# Swapping side chains on a minibinder for a Ruminococcus protein

The target is a phosphoribosyltransferase domain-containing protein from Ruminococcus sp., and the sequence used here may be one domain of it.

Target sequence: MNRAGMLLLDIFFPNRCDCCGERIPYDRLICDECAAALMKQRVQYRDWAAGRNDLPWENGAVLFSYDETARTGVLQMKDGRRGFSAFSAKLLAEELAELLPADGSTVVTWVPVARSRRRIQGYAHAETLARNTAKELRLPVRDDLLLEQPSETRQHDLTAAERAKYAERFEAGKGKLSGETVLLLDDILTTGATLRRCTELLKVSGAGSVIIAAVCSGRQCRQPISSG

The site combines a largely hydrophobic N-terminal helix, the loop after it, and a neighbouring polar patch rich in arginine. The binder is a helical miniprotein of 78 residues.

Starting binder: DEEFDELAERRFADGMVEMRRKYPRFHPGADLDELLADDEFEPEDKLFLLYLKIHRFYEAQGFSVADTVRELARRVEA

A model of the two together, with the target as the first chain:
């Protein structure tokens, strides 16, 4: 590493924690205090999945409840910041390493965002998250499996019934699978409707199994259950 | 070094987000010289604007964000 290059990097692009905005050392993704707060927000996929008997995917991973520090991190990720995404990808990779088959068949993809992104860089935060997670796991990425059709209609202008139908705009891409396991990334696991649709498309394209992963779960459910 | 490239790209992306949030006048087509003269931009943020101005010149020659930083480092040490 060039010492002058690192100095210039810090001068032009100071490193800041996505969750609190404080300046942090060049080698950190999230400050120690926010990292500790995030660890207190850890949740388990099995808790989200409890009582859900007809899921089309085989297993899943989630990291945090969707509130407080983790909610801030997801909002930053959605807005294009990358520190929280990289931090989350490392944690997801640790958890996913225990879930994924060791047979080399796994490929990584992501849920396209259901909102219109015409002239805005549509790399979408889910794509960034998925690419970071794939790198940590040393897995190949596929960007040819799912498509979001271009939309001329914004979701704000739709009724609830129209929004449900609008969410079905995802289509299978041109890529085909021959029994691979697909690791499917998204930012938030709420009802699972989007992940269900995308999983069904992946299986039509030939996926042998699907493992989903998300940064946060939103237990909209059920009751105001204290997860603490 | 791939770690430096990734770091530079991440930091640049974060800086772009921050500039768009803080300054309504900042957008892809903005005149950077006008922004540099605007007292509403904080001094630290003007450093980002200076980098962006330099990078636009080198980007036209195929330089990445990291390449631009390395080129500037080389010139400082010369």
């Amino acid at each position: 590493m060039n010492r002058a290059g690192m100095l210039l990097l810090d001068i032009f692009f100071p490193n800041r924690c996505d969750c609190c905005g404080e300046r942090i050392p060049y080698d950190r993704l999230i400050c120690d205090e926010c990292a500790a707060a995030l660890m207190k927000q850890r949740v388990q996929y099995r808790d989200w999945a409890a009582g859900r008997n007809d899921l089309p995917w085989e297993n899943g991973a989630v990291l945090f409840s969707y509130d407080e520090t983790a909610r801030t991190g997801v909002l930053q990720m959605k807005d294009g910041r990358r520190g929280f995404s990289a931090f989350s990808a490392k944690l997801l990779a640790e958890e996913l390493a225990e879930l994924l088959p060791a047979d080399g068949s796994t490929v990584v993809t992501w849920v396209p965002v259901a909102r219109s992104r015409r002239r805005i860089q549509g790399y979408a935060h889910a794509e960034t998250l998925a690419r970071n997670t794939a790198k940590e796991l040393r897995l190949p990425v596929r960007d040819d499996l799912l498509l979001e059709q271009p939309s001329e209609t914004r979701q704000h202008d739709l009724t609830a019934a129209e929004r449900a139908k609008y969410a079905e705009r995802f289509e299978a891409g041109k890529g085909k699978l021959s029994g691979e396991t697909v690791l499917l990334l998204d930012d938030i696991l709420t009802t699972g409707a989007t992940l269900r649709r995308c999983t069904e498309l992946l299986k039509v394209s030939g996926a042998g199994s699907v493992i989903i992963a998300a940064v946060c779960s939103g237990r909209q459910c059920r009751q105001p259950i204290s997860s603490g | 070094d791939e770690e430096f490239d990734e770091l530079a790209e991440r930091r640049f992306a974060d800086g772009m987000v921050e500039m768009r949030r803080k300054y309504p006048r900042f957008h892809p087509g903005a005149d950077l010289d006008e922004l540099l003269a605007d007292d509403e931009f904080e001094p630290e943020d003007k450093l980002f604007l200076l980098y962006l101005k330099i990078h636009r010149f080198y980007e036209a020659q195929g330089f990445s964000v990291a390449d631009t930083v390395r080129e500037l480092a080389r010139r400082v040490e010369a």

All structures here are predictions, and each change in binding comes from a computational model's assessment of them, with nothing measured. Every round edits the parent sequence, meaning the best design so far.

## Helix 1 and the target's charged surface

Round 1 swaps E to R at position 6 and V to D at position 17. Predicted affinity falls sharply. In the parent, binder E6 forms a salt bridge with target K135, and binder V17 rests against target D79, G80 and R81. The variant cannot be placed reliably, so its contacts are unknown. Repulsion is plausible, since each swap puts a charge near a like one. The parent stays.

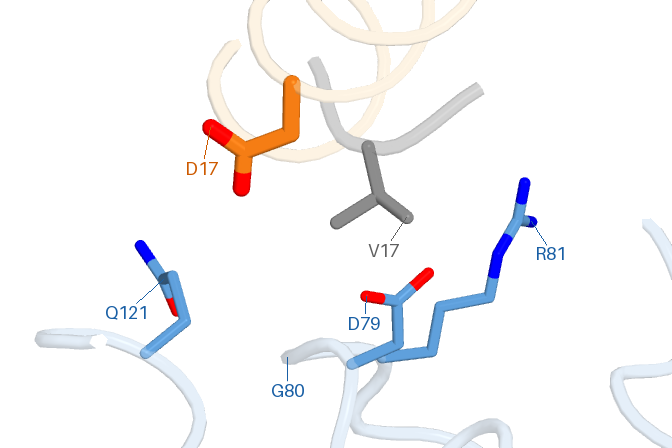
V to D at position 17 beside target D79, G80 and R81, with the old side chain gray, the new one orange and target residues blue. Each close-up shows one of several predicted models, with close polar atoms joined by dashes; the text goes by what most predictions agree on, which may be fewer bonds.

Round 2 tries L to V at position 7 with E to R at position 18, a pair predicted to be harmful. Binder L7 lies against target M6 and L9, whereas the shorter valine only grazes L9. Binder position 18 gives up a salt bridge to target R81 and brings a positive charge near target R16. Poorer packing, repulsion or both could be responsible, and neither swap is kept.

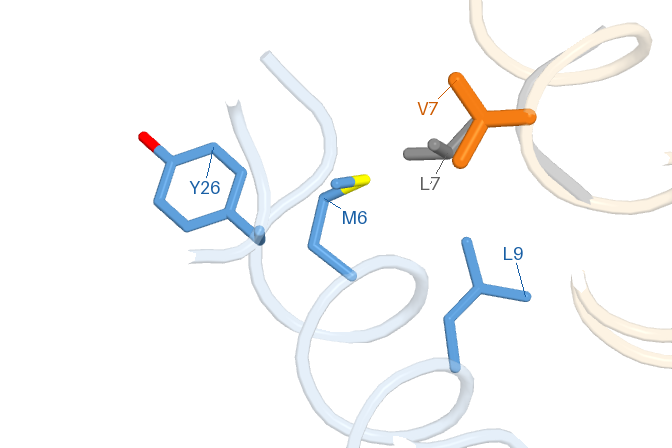
L to V at position 7, with target M6, L9 and Y26.

Round 3 makes one swap, R to G at position 10. It is predicted to destabilize the complex greatly and is dropped. Binder R10 lies along target R82, but the model finds no trustworthy arrangement for the variant. Glycine removes that side chain and favors helices poorly, so it may also loosen helix 1, which supplies much of the interface.

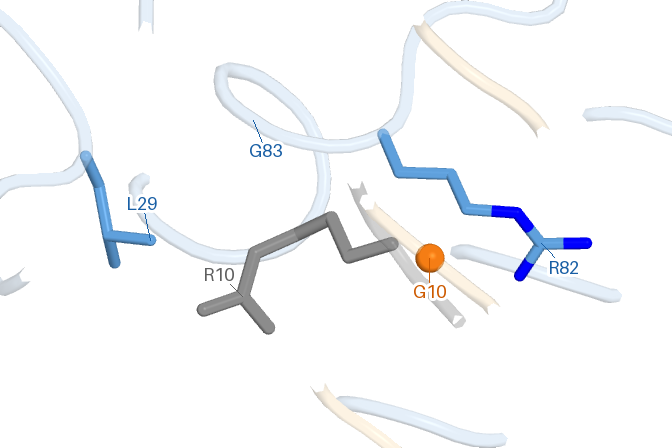
R to G at position 10, with target L29, R82 and G83.

## The edges of the site

Round 4 swaps R to I at position 21 and A to L at position 73. The result is inferior by the score, so the parent stands. Binder R21 has a hydrogen bond to target Q76 and a salt bridge to D79, and isoleucine replaces neither. On helix 4, binder L73 keeps target A4 and reaches L8, but binder V69 and E77 lose target G5 and A4, respectively. The lost polar contacts may matter, as may displacement by the bulkier leucine.

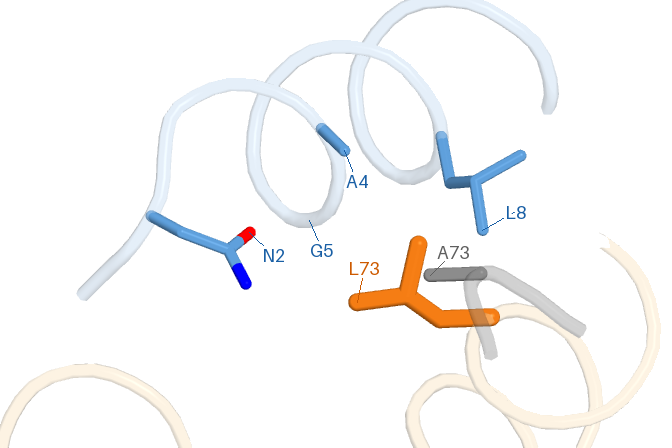
A to L at position 73, with target A4, G5 and L8.

In round 5, E to D at position 6 and E to R at position 77 are together predicted to be harmless. The shorter binder D6 still pairs with target K135, while binder R77 only brushes target A4, where glutamate had packed. That peripheral contact seems to count for little. With no gain, the parent is retained.

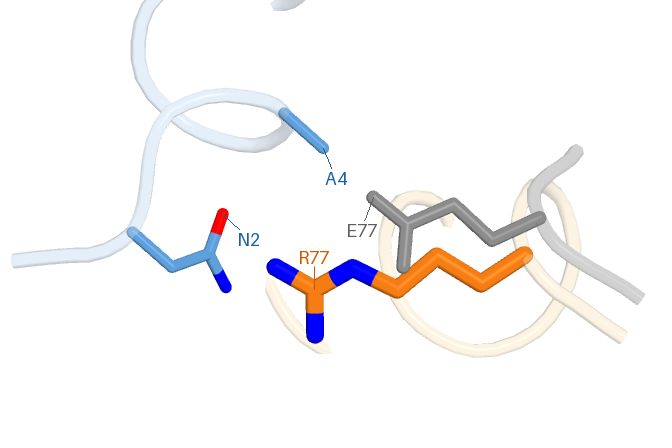
E to R at position 77, with target N2 and A4.

Round 6 combines R to Q at position 21 with Y to F at position 51. Predicted affinity rises, and both swaps enter the parent sequence. Binder Q21 hydrogen-bonds to target Q76 and D79, giving up a salt bridge but removing a positive charge beside target R81. Binder E18 also gains a salt bridge to target R16. On helix 3, binder F51 covers target F12 and F13 as tyrosine did, without a hydroxyl. Unlike isoleucine, glutamine may relieve repulsion while preserving hydrogen bonds, though the paired swaps leave the credit unassigned.

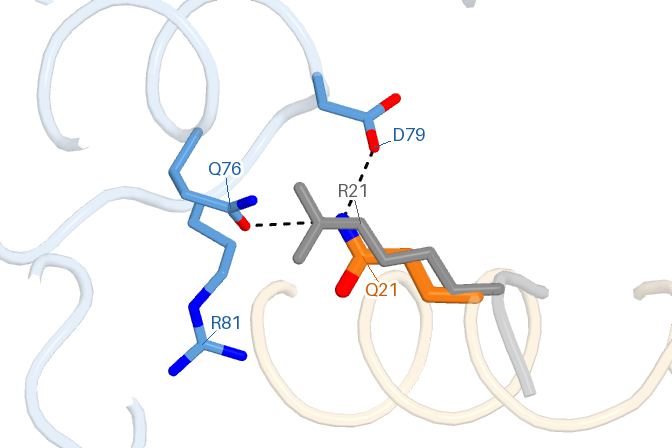
R to Q at position 21, with target Q76, D79 and R81.

## Around target F12 and F13

Round 7 swaps V to I at position 17 and L to M at position 72. Predicted affinity falls, and both are discarded. Binder I17 still meets target G80 and R81, and binder M72 still meets target F12, so the direct contacts explain little. Elsewhere, binder D14 loses backbone-mediated hydrogen bonds with target R81 and R82, which suggests that the new shapes shift how helix 1 sits.

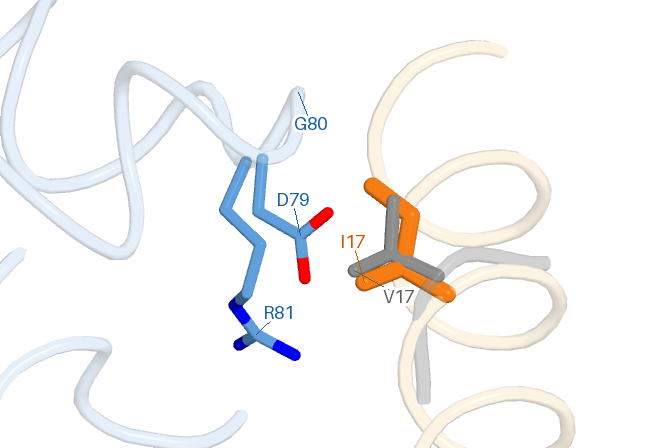
V to I at position 17, with target D79, G80 and R81.

Round 8 brings F to M at position 51 and A to S at position 73. The pair is predicted to destabilize the complex and is set aside. Both residues keep their partners, and binder S73 adds a hydrogen bond to the backbone of target G5. Binder L47 gains packing with target F12, but binder L72 loses it, and contacts with target L9 and P14 slip too. Flexible methionine may organize this hydrophobic cluster less well than a ring, although serine could share the blame.

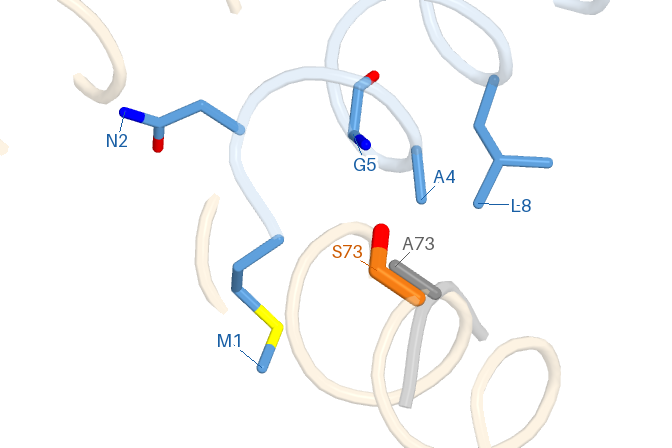
A to S at position 73, with target A4, G5 and L8.

Round 9 swaps G to Q at position 15 and L to A at position 47. This design is superior by the score and becomes the parent. Binder Q15 leans on target F13, where glycine made no lasting contact, and binder V69 trades target G5 for F13. Binder position 47 only skims target I11 and F12, before and after. Fuller enclosure of F13 and a steadier helix 1 are plausible reasons, but neither swap is tested alone.

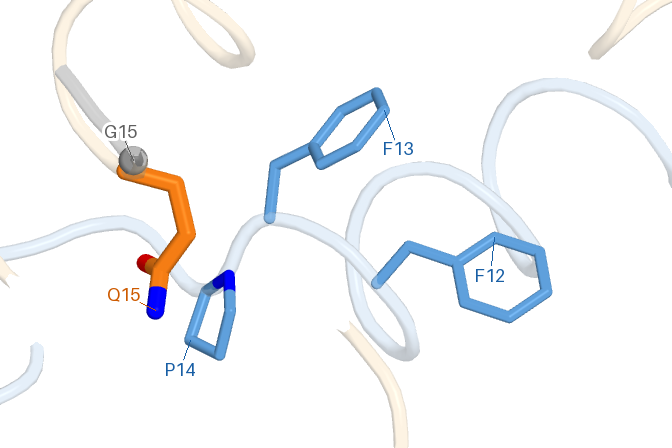
G to Q at position 15, with target F12, F13 and P14.

## Around target R81 and R82

Round 10 changes only D to N at position 14. The swap is predicted to be helpful and is carried forward. Binder D14 sits near the like charge of target D18, whereas asparagine hydrogen-bonds to it. Packing against target R81 and a hydrogen bond to the R82 backbone persist, though a backbone bond with R81 goes. Binder R10 also reaches target L29, and binder Q21 bonds to target R81. The likely benefit is that an amide of similar size turns repulsion into a hydrogen bond.

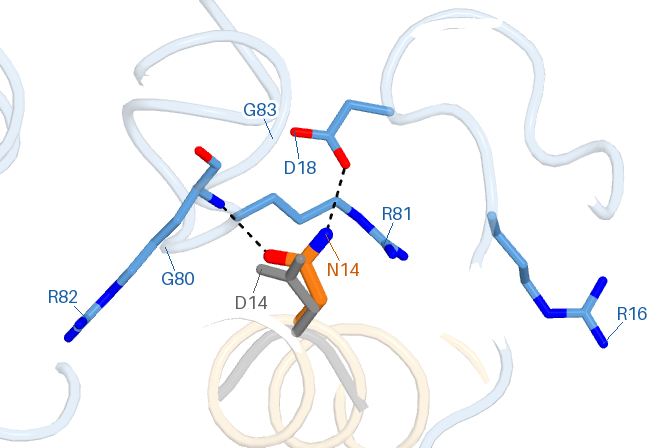
D to N at position 14, with target D18, R81 and R82.

Round 11 pairs R to F at position 10 with F to V at position 51, and predicted affinity falls. Binder F10 keeps target L29 and R82 and adds G83, while binder V51 still touches target F12 and F13. Target F12 gains binder A47 but loses binder L72, and binder E6 stops packing against target K135. The echo of round 8 suggests that a ring at position 51 supports its neighbours, though position 10 may contribute. The parent is unchanged.

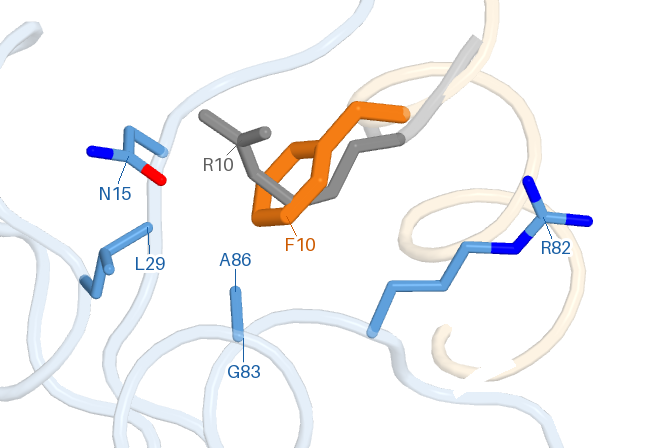
R to F at position 10, with target L29, R82 and G83.

Round 12 swaps E to V at position 6 and E to A at position 18. Predicted affinity holds about level, and the parent stays. Salt bridges from these positions to target K135, R16 and R81 disappear, along with binder Q21's bond to R81. Meanwhile, binder R20 pairs with target D79, and binder N14 gains a backbone hydrogen bond with target R81. These may compensate, or the lost bridges may be worth little in competition with water.

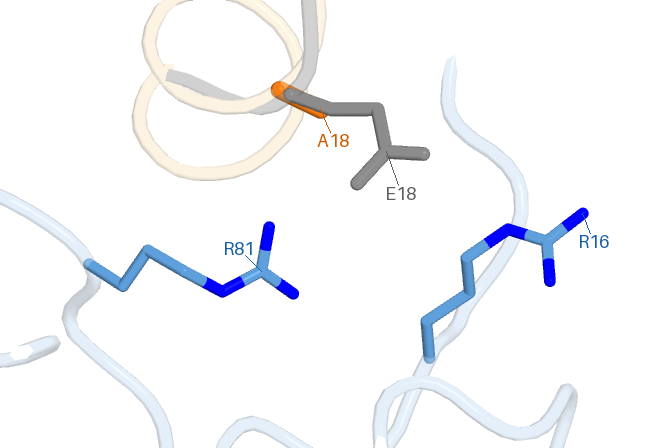
E to A at position 18, with target R16 and R81.

Round 13 tries N to S at position 14 and Q to K at position 15. The variant is inferior by the score and is not kept. Binder S14 holds the backbone of target R82 but loses the bond to D18 and the packing against R81. Binder K15 still contacts target F13, while binder R10 loses target L29 and binder E18 loses its bridge to target R81. Serine seems too short for asparagine's role, although lysine's charge may also cost something.

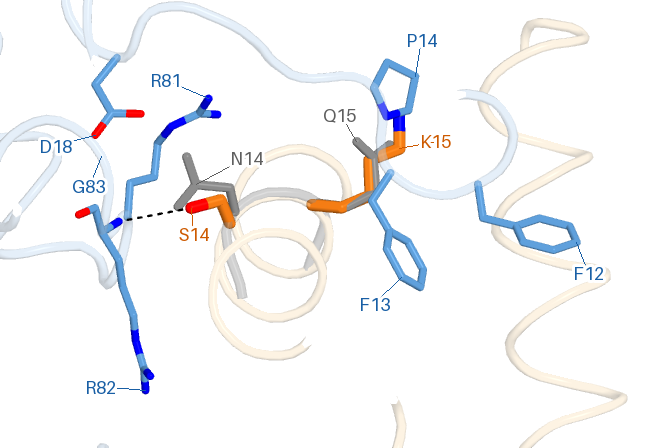
N to S at position 14 and Q to K at position 15, with target F13, D18, R81 and R82.

## The target's N-terminal helix and adjoining loop

In round 14, E to D at position 77 is predicted to be harmless. This binder residue exchanges packing against target A4 for a hydrogen bond to target N2, apparently an even trade. The parent keeps glutamate.

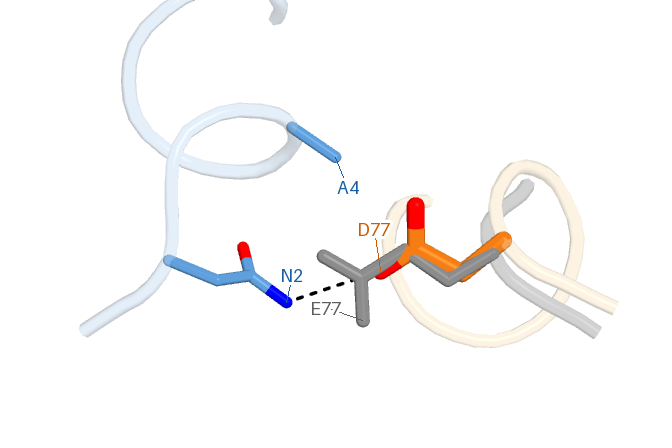
E to D at position 77, with target N2 and A4.

Round 15 swaps L to F at position 7 and N to S at position 14. Together they are predicted to be very harmful, and both are dropped. Binder F7 keeps target M6 but leaves L9 for M1 and Y26. Binder S14 loses asparagine's hydrogen bonds and scarcely reaches target R81, R82 and G83. Since serine kept a bond in round 13, the bulky ring may be levering helix 1 away.

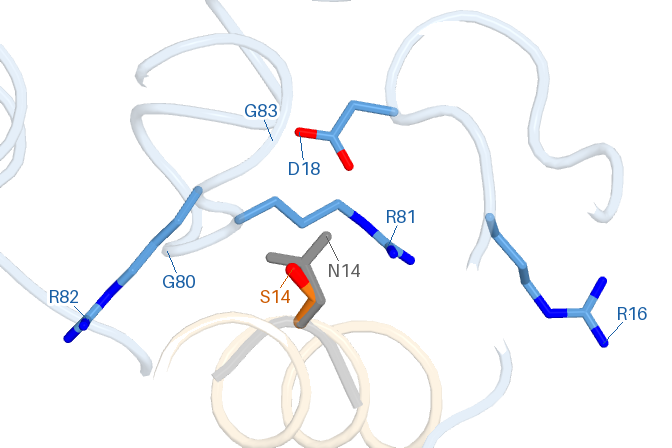
N to S at position 14, with target D18, R81, R82 and G83.

Round 16 swaps R to E at position 11 and E to K at position 77. Predicted affinity falls steeply, and the parent stands. Binder R11 forms a salt bridge with target D10 and hydrogen-bonds to target N15 and the backbones of F13 and Y26. Glutamate retains only packing against F13 and N15. Binder K77 makes glancing contact with target N2 and A4. Because position 77 accepted both charges earlier, the loss of arginine's network is the likelier cause.

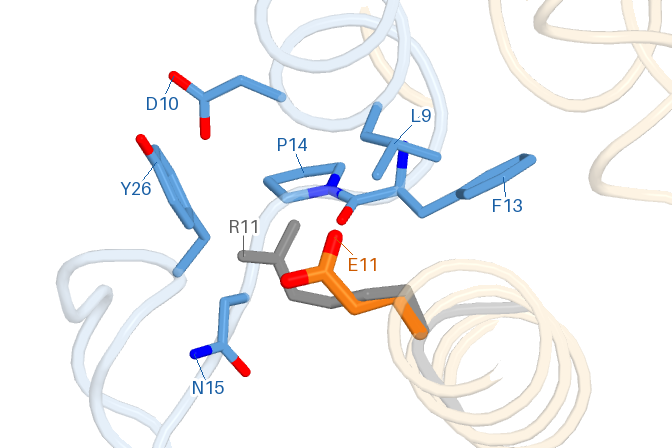
R to E at position 11, with target D10, F13, N15 and Y26.

## The whole interface

The best design is the parent from round 10, far superior to the start by the score. It carries D to N at position 14, G to Q at 15, R to Q at 21, L to A at 47 and Y to F at 51, and its interface is predicted with confidence.

Final binder: DEEFDELAERRFANQMVEMRQKYPRFHPGADLDELLADDEFEPEDKAFLLFLKIHRFYEAQGFSVADTVRELARRVEA

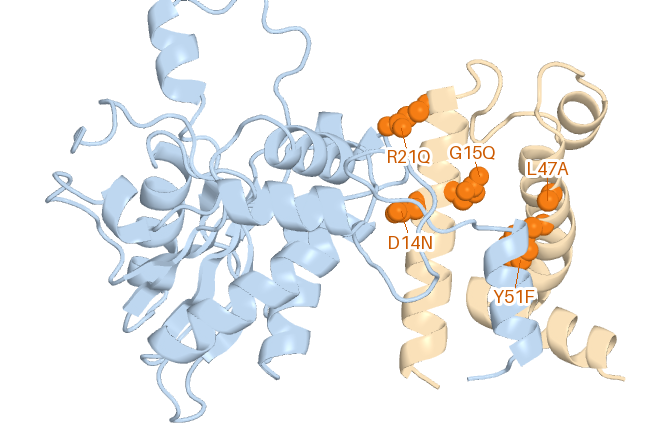
The final complex, with the target pale blue, the binder pale orange and side chains that differ from the start as orange spheres.

The predictions favor a binder whose first helix matches the target's polar groups closely. That means arginine at position 11 for target D10 and the nearby backbone, asparagine at 14 between target D18 and R82, and glutamine at 21 for target Q76, D79 and R81. Neutral amides appear to suit places where the target mixes both charges.

They also favor well-fitted packing: binder L7 against target M6 and L9, binder R10 along target R82, binder V17 against the target's 79 to 81 stretch, and binder Q15, F51 and L72 around target F12 and F13, with alanine accepted at binder position 47. Most of these preferences rest on paired swaps. Binder positions 6, 18 and 77 are more forgiving, although designs with arginine at 6 or 18 fare worse.

The predictions argue against glycine at binder position 10, an acid at 11 or 17, serine at 14, a smaller or bulkier residue at 7, and loss of the ring at 51.